# Side-chain changes in a minibinder against a CREG-like beta-barrel protein

The target was a CREG-like beta-barrel domain-containing protein from Zetaproteobacteria.

Target sequence: MRESDAEQIRLLCGHHRCGFLSTTGEFGPESSMVPFAMDGGGVPLLHLSGIARHSRNLAADARAGLMICTAEQAGSSVLALPRLSLQGVVEPVSDAALAAGRAAYLQRMPDAAPLFDFPDFRLYALQLQRVYWIAGFGSARELSLQGWHRMWSTGS

Starting minibinder sequence: MILKEVEVEVIDDGEKVKIKIVLKKVSDEELELEGYIDGKLEAVVEFKLEPKTEKLLKKFMEVFKEHAEANQEGMIRLLFLFFGSLAD

Modelled complex:
């Protein structure tokens, strides 16, 4: 992993609190917009209502993608936008990890604190299997999971 | 048909604001959750009519009311986050 890519990825994830979640529905892929927060190891945390369609999809097939992209600016080329495509399996955060996960999520999404008292809201982790980084024109690469997790831990 | 309605008055950025959430049965197959701020409709989410979903939405409305009655600031931001989290 190039250090310039790691810096750009940290900035992208630090400046954006929403991503585009892909899940498998009855008639094929579905997309939704979700808030997210990275934990200290670069694992995306999602706080989802059980009655939302993506939560029903994930209960049947836990595989998911999450795209995080820079905001489009007037006059910019749309395919030059830096973007991150994360893929893996969505799992509930374990009871043992819930306090730490909640704290990490609420540091980015403080307005969500009362939602942890709502029935059927649950904290999930996207356990990563593949990471694709597109830095702009002609720059697209799959990052190793080891390199991905290392870049997040060196920030500590 | 209105199945449940909650209304609270909160302080948001120093100003008194009325928030109303209404759960409606809009057809034999659909529920609708509506959010109002000072009488203006600001958020709407539709759901398939199912007894489990109806019960959960009613409980969500009660929890929202309980937090608002505790005089927590940011209830407008919570309202939009809540509706947005249910929309997909």
């Amino acid at each position: 992993m190039r250090e310039s890519d790691a810096e750009q990825i940290r900035l992208l994830c630090g400046h954006h609190r929403c991503g585009f979640l892909s899940t498998t529905g009855e008639f094929g892929p579905e997309s939704s917009m979700v808030p997210f927060a990275m934990d200290g190891g670069g694992v995306p945390l999602l706080h989802l209502s059980g009655i939302a369609r993506h939560s029903r999809n994930l209960a049947a097939d836990a595989r998911a993608g999450l795209m995080i992209c820079t905001a489009e600016q007037a006059g910019s080329s749309v395919l030059a936008l830096p973007r991150l495509s994360l893929q893996g399996v969505v799992e509930p955060v374990s009871d043992a990890a819930l306090a730490a996960g909640r704290a990490a999520y609420l540091q980015r999404m403080p307005d969500a604190a009362p939602l942890f008292d709502f029935p059927d809201f649950r904290l999930y982790a996207l356990q990563l299997q593949r990471v694709y980084w597109i830095a702009g024109f002609g720059s697209a690469r799959e990052l190793s999971l080891q390199g991905w997790h290392r870049m997040w831990s060196t920030g500590s | 048909m209105i199945l449940k309605e909650v209304e609270v008055e909160v302080i948001d950025d120093g100003e008194k604001v009325k928030i109303k959430i209404v759960l409606k049965k809009v057809s034999d197959e659909e529920l609708e959750l509506e959010g109002y701020i000072d009488g203006k409709l600001e958020a709407v989410v539709e759901f398939k009519l199912e007894p489990k979903t109806e019960k959960l939405l009613k409980k969500f409305m009660e929890v929202f009311k309980e937090h608002a009655e505790a005089n927590q600031e940011g209830m407008i931001r919570l309202l939009f986050l809540f509706f947005g989290s249910l929309a997909d």

All structures here were computer models, and every binding outcome was predicted from them rather than measured.

## 1. E50D, F82M and S85F

The binder mutant E50D, F82M, S85F was predicted to bind much worse than the starting design. In the binder's second helix, F82 had rested against target L115 and F118, whereas methionine kept only F118. Replacing the nearby S85 with phenylalanine extended its reach from target F121 to P35 and L115, but binder R77 lost its packing against target D111. Loop position 50 made no stable contact in either form. The added bulk may have unsettled the helix, though no single mutation could be blamed.

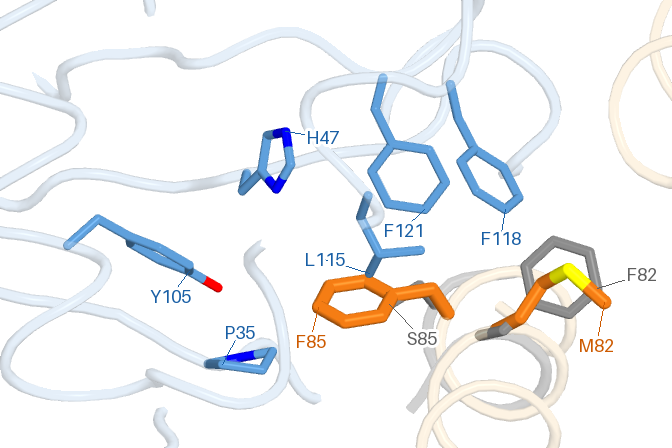
S85F and F82M near target P35, L115, F118 and F121, with old side chains in gray, new ones in orange and target residues in blue. Throughout, dashed lines are the polar contacts of just the one model drawn; the discussion ignores those that don't recur across predictions.

## 2. R77I

With R77I alone, predicted binding was worse than for the starting design. Arginine, in the second helix, had formed a salt bridge with target D111. Isoleucine still touched that aspartate but could not pair with its charge, and binder L81 also lost contact with target L115. The salt bridge probably helped hold this stretch of helix in place.

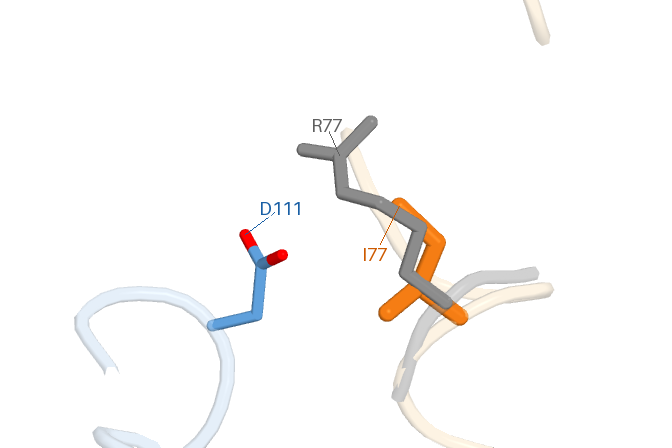
R77I beside target D111.

## 3. L56W, R77H and L81R

Combining L56W, R77H and L81R gave a mutant predicted to bind far worse than the start. Tryptophan in the first helix kept the leucine's contacts with target I51 and D120 and added P119. Histidine at 77 hydrogen-bonded to target D111, while the salt bridge passed to the new arginine at 81. That arginine also lay against target A112 and L115, possibly a poor setting for a charge. Preserving a salt bridge was evidently not enough.

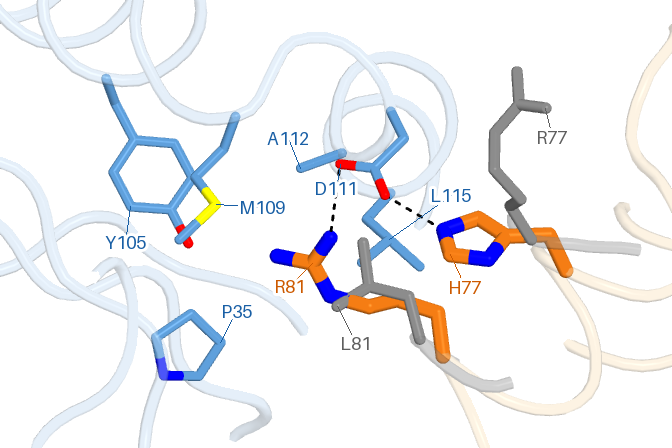
L81R and R77H near target D111, A112 and L115.

## 4. L78I

The L78I mutant was predicted to bind worse than the starting design. Leucine in the second helix had touched target P114 and L115, but isoleucine reached only P114. Although the two are equally large, isoleucine branches closer to the backbone, so shape seemed to matter as well as hydrophobicity.

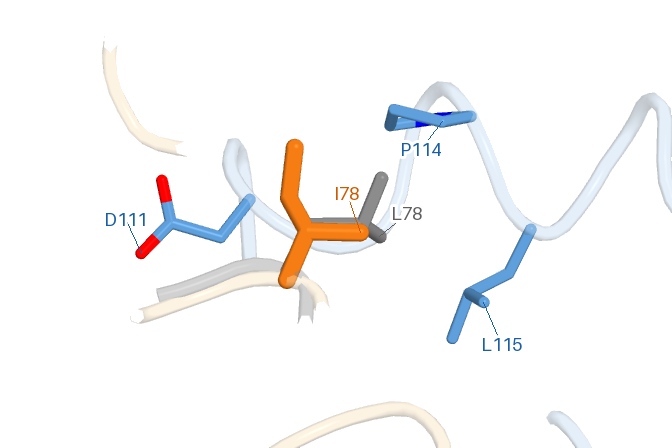
L78I near target P114 and L115.

## 5. R77N, L78Y and L81K

Predicted binding was much worse than at the start for R77N, L78Y and L81K together. The original residues had covered target D111, A112, P114 and L115. The mutant could not be placed reliably on the target, so its contacts could not be interpreted. Removing the arginine while making both leucines more polar may have disrupted that patch.

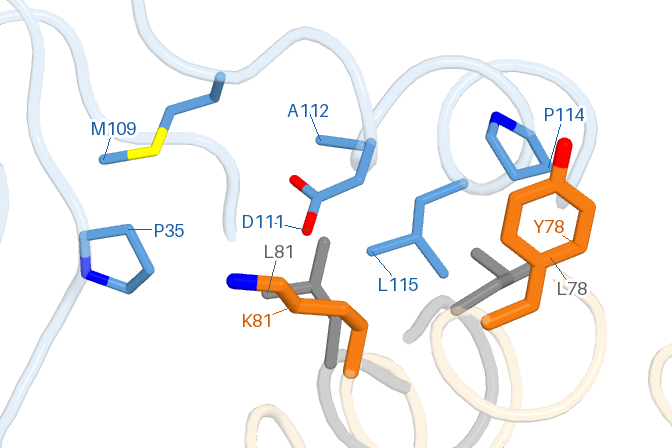
L81K and L78Y with target D111, A112, P114 and L115.

## 6. K48P, L81N and F82Y

The mutant carrying K48P, L81N and F82Y was predicted to bind better than the starting design and became the current lead. Tyrosine at 82 kept the contacts with target L115 and F118, added D120 and F121, and hydrogen-bonded to D120. Its ring suited the nonpolar residues, while its hydroxyl offered a partner for the aspartate.

Asparagine at 81 only grazed target D111 and L115, where leucine had packed. Proline at 48, in the fourth strand, brushed target R56, where lysine had made no stable contact. Binder L78 gained target F118, while binder F60 and H67 lost target F121 and P114, respectively. This mutant alone could not apportion the credit.

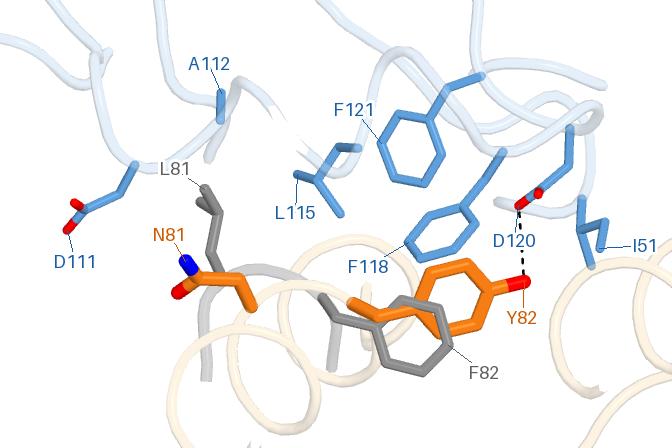
F82Y and L81N near target D111, L115, F118, D120 and F121.

## 7. Y82F

Reverting one mutation with Y82F gave worse predicted binding than the current lead. Without the hydroxyl, the hydrogen bond to target D120 vanished, and the ring lost L115, D120 and F121, retaining only F118. Binder H67 regained target P114, which did not compensate. This isolated the tyrosine's contribution and suggested that its hydrogen bond also helped seat the ring.

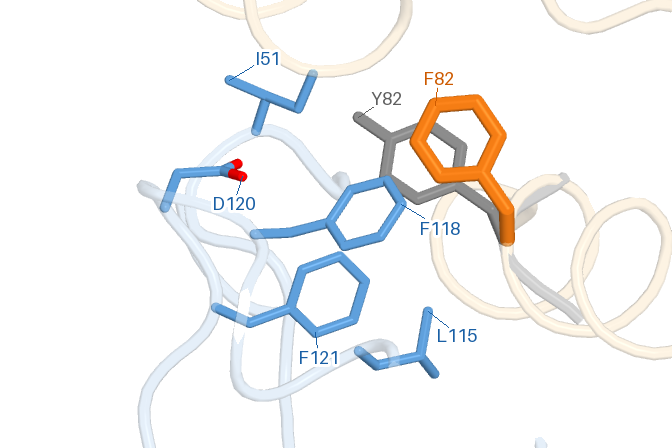
Y82F among target L115, F118, D120 and F121.

## 8. L56E, R77M and L78F

Together, L56E, R77M and L78F were predicted to bind much worse than the current lead. Glutamate at 56 kept target I51 but lost P119 and D120, perhaps repelled by the aspartate. Methionine at 77 gave up the salt bridge to target D111, while phenylalanine at 78 touched the same residues as leucine. The two charge changes were plausible causes, though they were not separated.

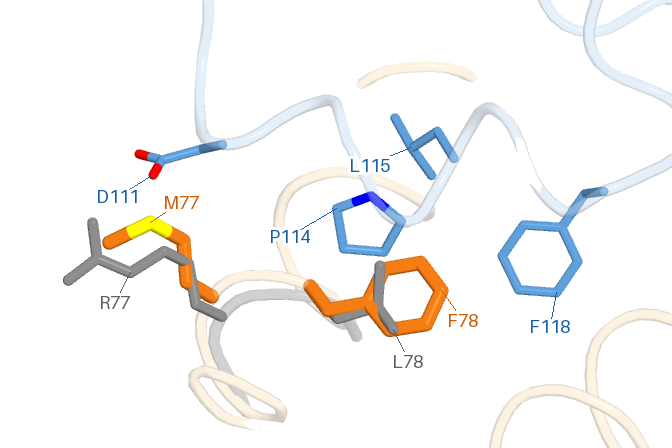
L78F and R77M near target D111, P114, L115 and F118.

## 9. F60R

F60R, in the first helix, was predicted to bind worse than the current lead. Arginine kept the phenylalanine's contact with target F118 and added a salt bridge to D120. However, binder Y82 lost its hydrogen bond to that same aspartate and its contact with target L115, and binder L78 lost target F118. The arginine apparently competed with the tyrosine, so a new interaction came at the expense of a useful one.

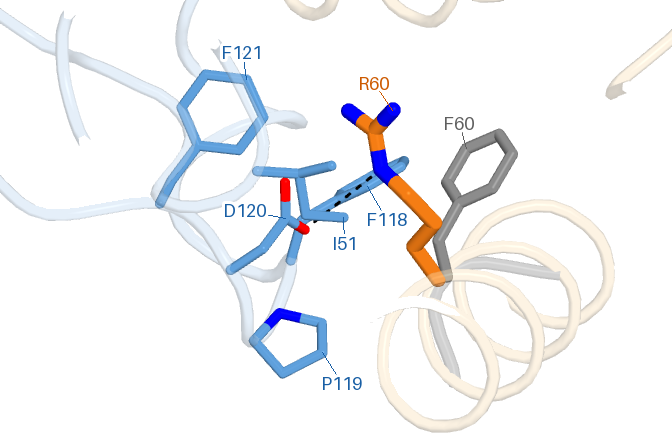
F60R near target F118, P119 and D120.

## 10. F60V

At the same position, F60V was predicted to bind better, replacing the current lead. Phenylalanine had touched only target F118, yet the smaller valine reached F118, P119 and D120. Binder F64 also gained target F118, although binder L56 lost target I51 and binder K59 loosened from target P119. A compact, uncharged side chain may have let the helix settle closer without disturbing Y82.

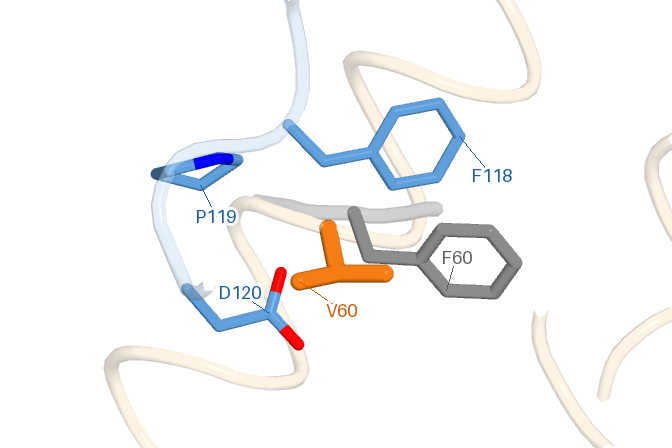
F60V against target F118, P119 and D120.

## 11. K59N, V60F and R77T

For K59N, V60F and R77T, predicted binding was far worse than for the current lead. Asparagine at 59 packed against target P119, which lysine had only skimmed. Restoring phenylalanine at 60 lost target P119 and D120, along with the contact between binder F64 and target F118. Threonine at 77 could not form the salt bridge to target D111. Both losses agreed with the earlier single mutants.

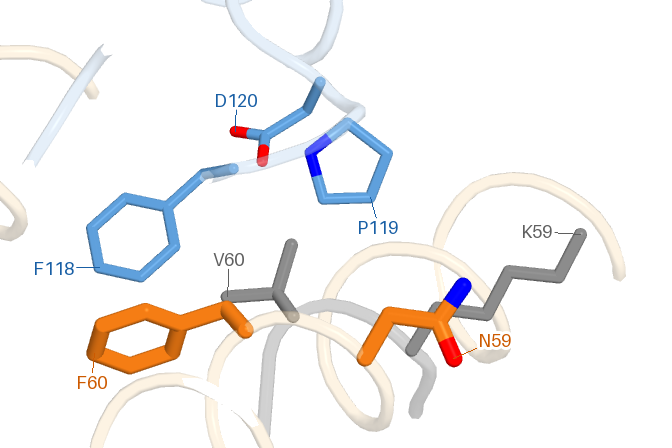
V60F and K59N near target F118, P119 and D120.

## 12. D88Y

The D88Y mutant was predicted to bind about as well as the current lead, which was retained. The binder's terminal aspartate had touched target S32, formed a salt bridge with R53 and hydrogen-bonded to H54. Tyrosine packed against and hydrogen-bonded to R53 only. The contacts did not clearly explain the tie, though a mobile chain end may contribute little either way.

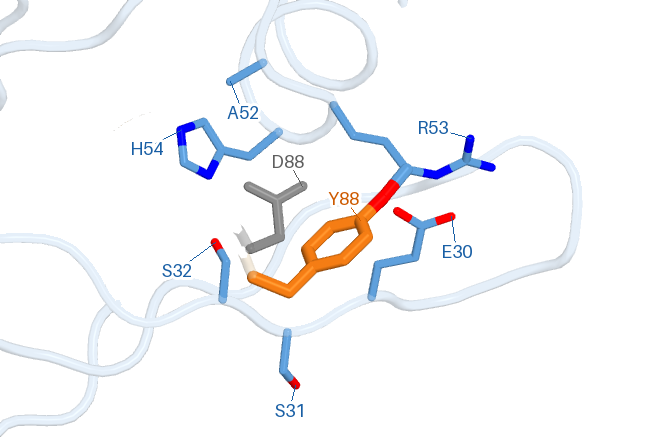
D88Y near target S32, R53 and H54.

## 13. Y82F, L86F and D88E

A mutant with Y82F, L86F and D88E was predicted to bind much worse than the current lead. Position 82 again lost its hydrogen bond and touched only target F118. Late in the second helix, phenylalanine at 86 exchanged target A52 for S49 and I51. Glutamate at 88 stayed near target S32 and R53 but lacked the salt bridge and the bonds to H54. Losing the tyrosine probably explained part of the decline.

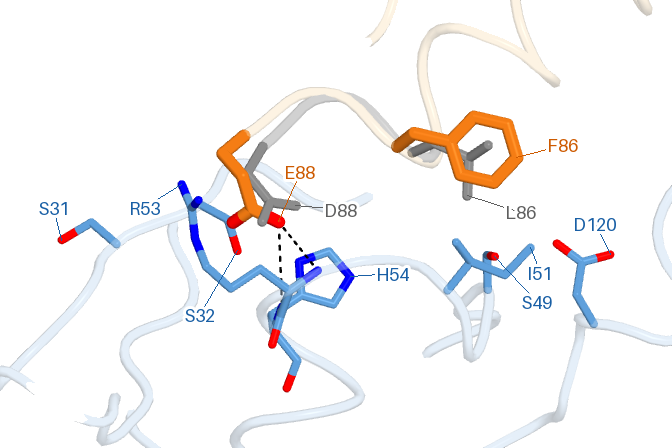
D88E and L86F near target S32, S49, I51, R53 and H54.

## 14. F47S, V63A and L78K

F47S, V63A and L78K left predicted binding far worse than that of the current lead. Serine in the fourth strand made only glancing contact with target I51, against which phenylalanine had packed. Alanine in the first helix lost target D117, and lysine at 78 lost target L115 and F118. The salt bridge from binder R77 also disappeared. Removing hydrophobic cover from several sites at once was the likely problem.

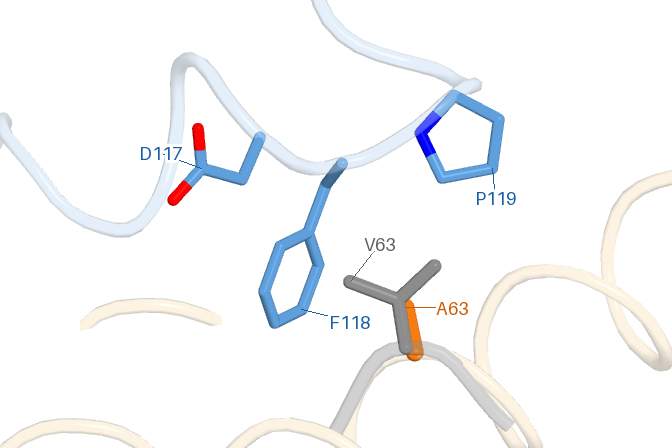
V63A near target D117, F118 and P119.

## 15. E29K, F47L and K52Y

The combination E29K, F47L and K52Y was predicted to bind better and took over as the current lead. Leucine at 47 touched target I51, as phenylalanine had. Binder L56 regained I51, while binder L86 lost target A52. Neither loop position 29 nor first-helix position 52 made stable target contacts before or after. Leucine may have fitted more comfortably around I51, but these small shifts did not establish a cause.

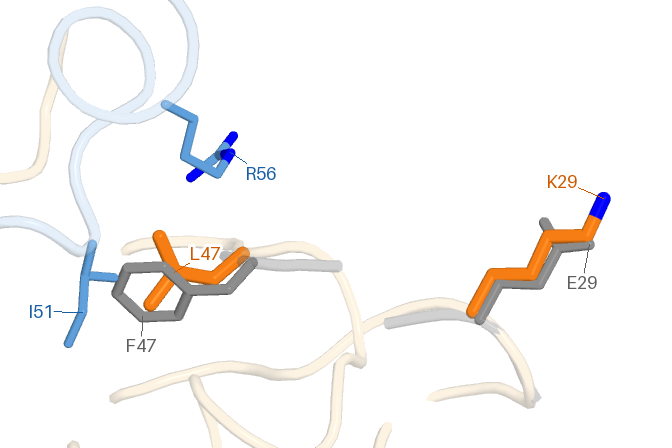
F47L and E29K, shown with target I51 and R56.

## 16. F80Y, Y82M and L86I

Against the current lead, the F80Y, Y82M, L86I mutant was predicted to bind worse. Position 80, in the second helix, had no lasting target contact, and either side chain at 86 touched target I51. Methionine at 82 kept only target F118 and lost the hydrogen bond to D120, making it the likeliest cause. New backbone hydrogen bonds from binder D88 to target R53 and H54 did not offset this.

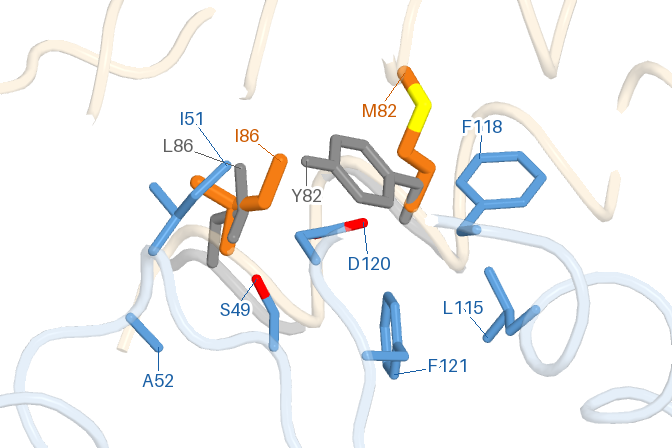
Y82M and L86I near target I51, L115, F118, D120 and F121.

## 17. R77N, L78V and Y82I

With R77N, L78V and Y82I, predicted binding was worse than for the current lead. Asparagine lost the salt bridge and scarcely reached target D111. Valine, branched like the earlier isoleucine at 78, likewise lost target L115. Isoleucine at 82 retained only target F118. Each mutation removed an interaction that a single mutant had already suggested was useful.

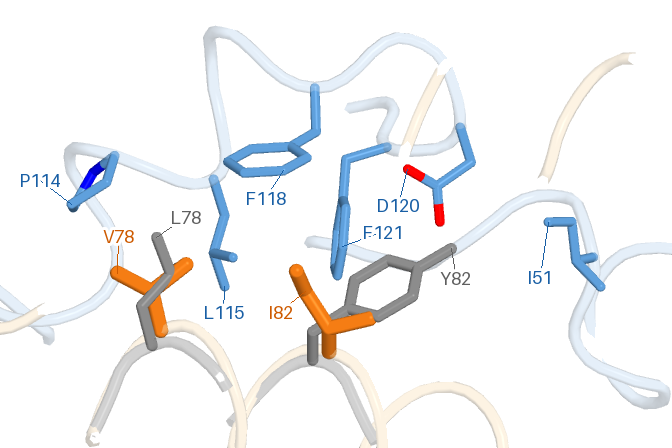
Y82I and L78V near target P114, L115, F118, D120 and F121.

## 18. L57A

The single mutant L57A was predicted to bind worse than the current lead. Leucine in the first helix had packed against target I51, whereas alanine hardly reached it. Binder V63 also lost target D117, while binder L86 regained target A52. Shortening the side chain probably left a gap beside I51.

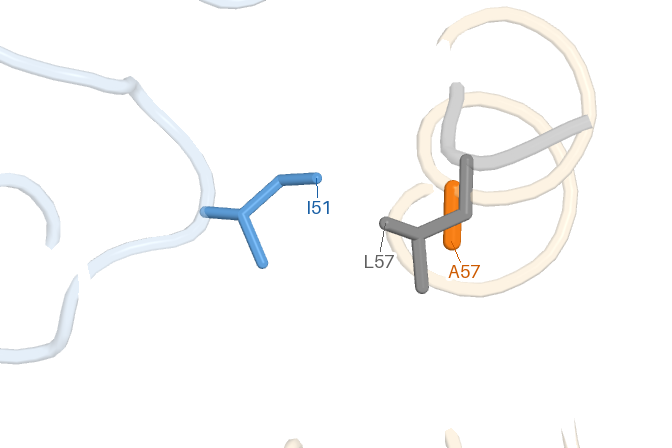
L57A beside target I51.

## What the predictions favored

The best design was mutant 15, carrying E29K, F47L, K48P, K52Y, F60V, L81N and F82Y. It was predicted to bind much better than the starting design, with a confidently modelled interface.

Final minibinder sequence: MILKEVEVEVIDDGEKVKIKIVLKKVSDKELELEGYIDGKLEAVVELPLEPYTEKLLKKVMEVFKEHAEANQEGMIRLLFNYFGSLAD

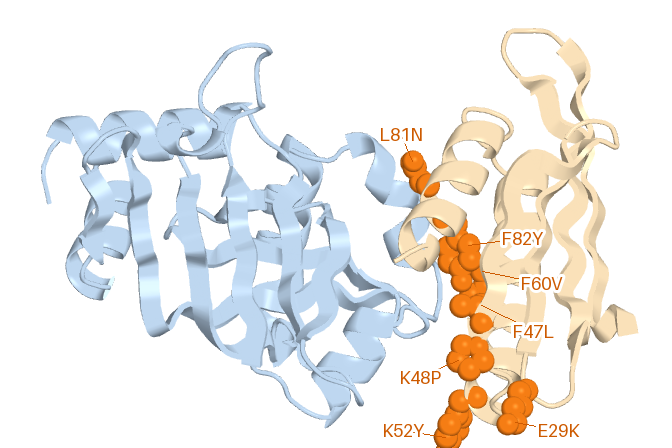
The final complex, with the target in pale blue, the binder in pale orange and side chains that differ from the start as orange spheres.

The predictions favored hydrophobic cover over two target sites. Binder L47, L56, L57 and L86 surrounded target I51, with leucine preferred to alanine at 57. Binder V60, V63, F64, L78 and Y82 gathered around target F118. Position 60 did best with a small nonpolar residue, and position 78 with a leucine that reached target L115.

They also favored well-placed polar partners for the target's aspartates: binder R77 for D111 and binder Y82 for D120. Binder H67 hydrogen-bonded to target D117 but was never varied, and position 88 tolerated tyrosine.

The changes to avoid, by these predictions, were removing the charge at 77 or the hydroxyl at 82, placing isoleucine at 78, shortening 57, and putting a large side chain at 60, including an arginine that could compete for target D120.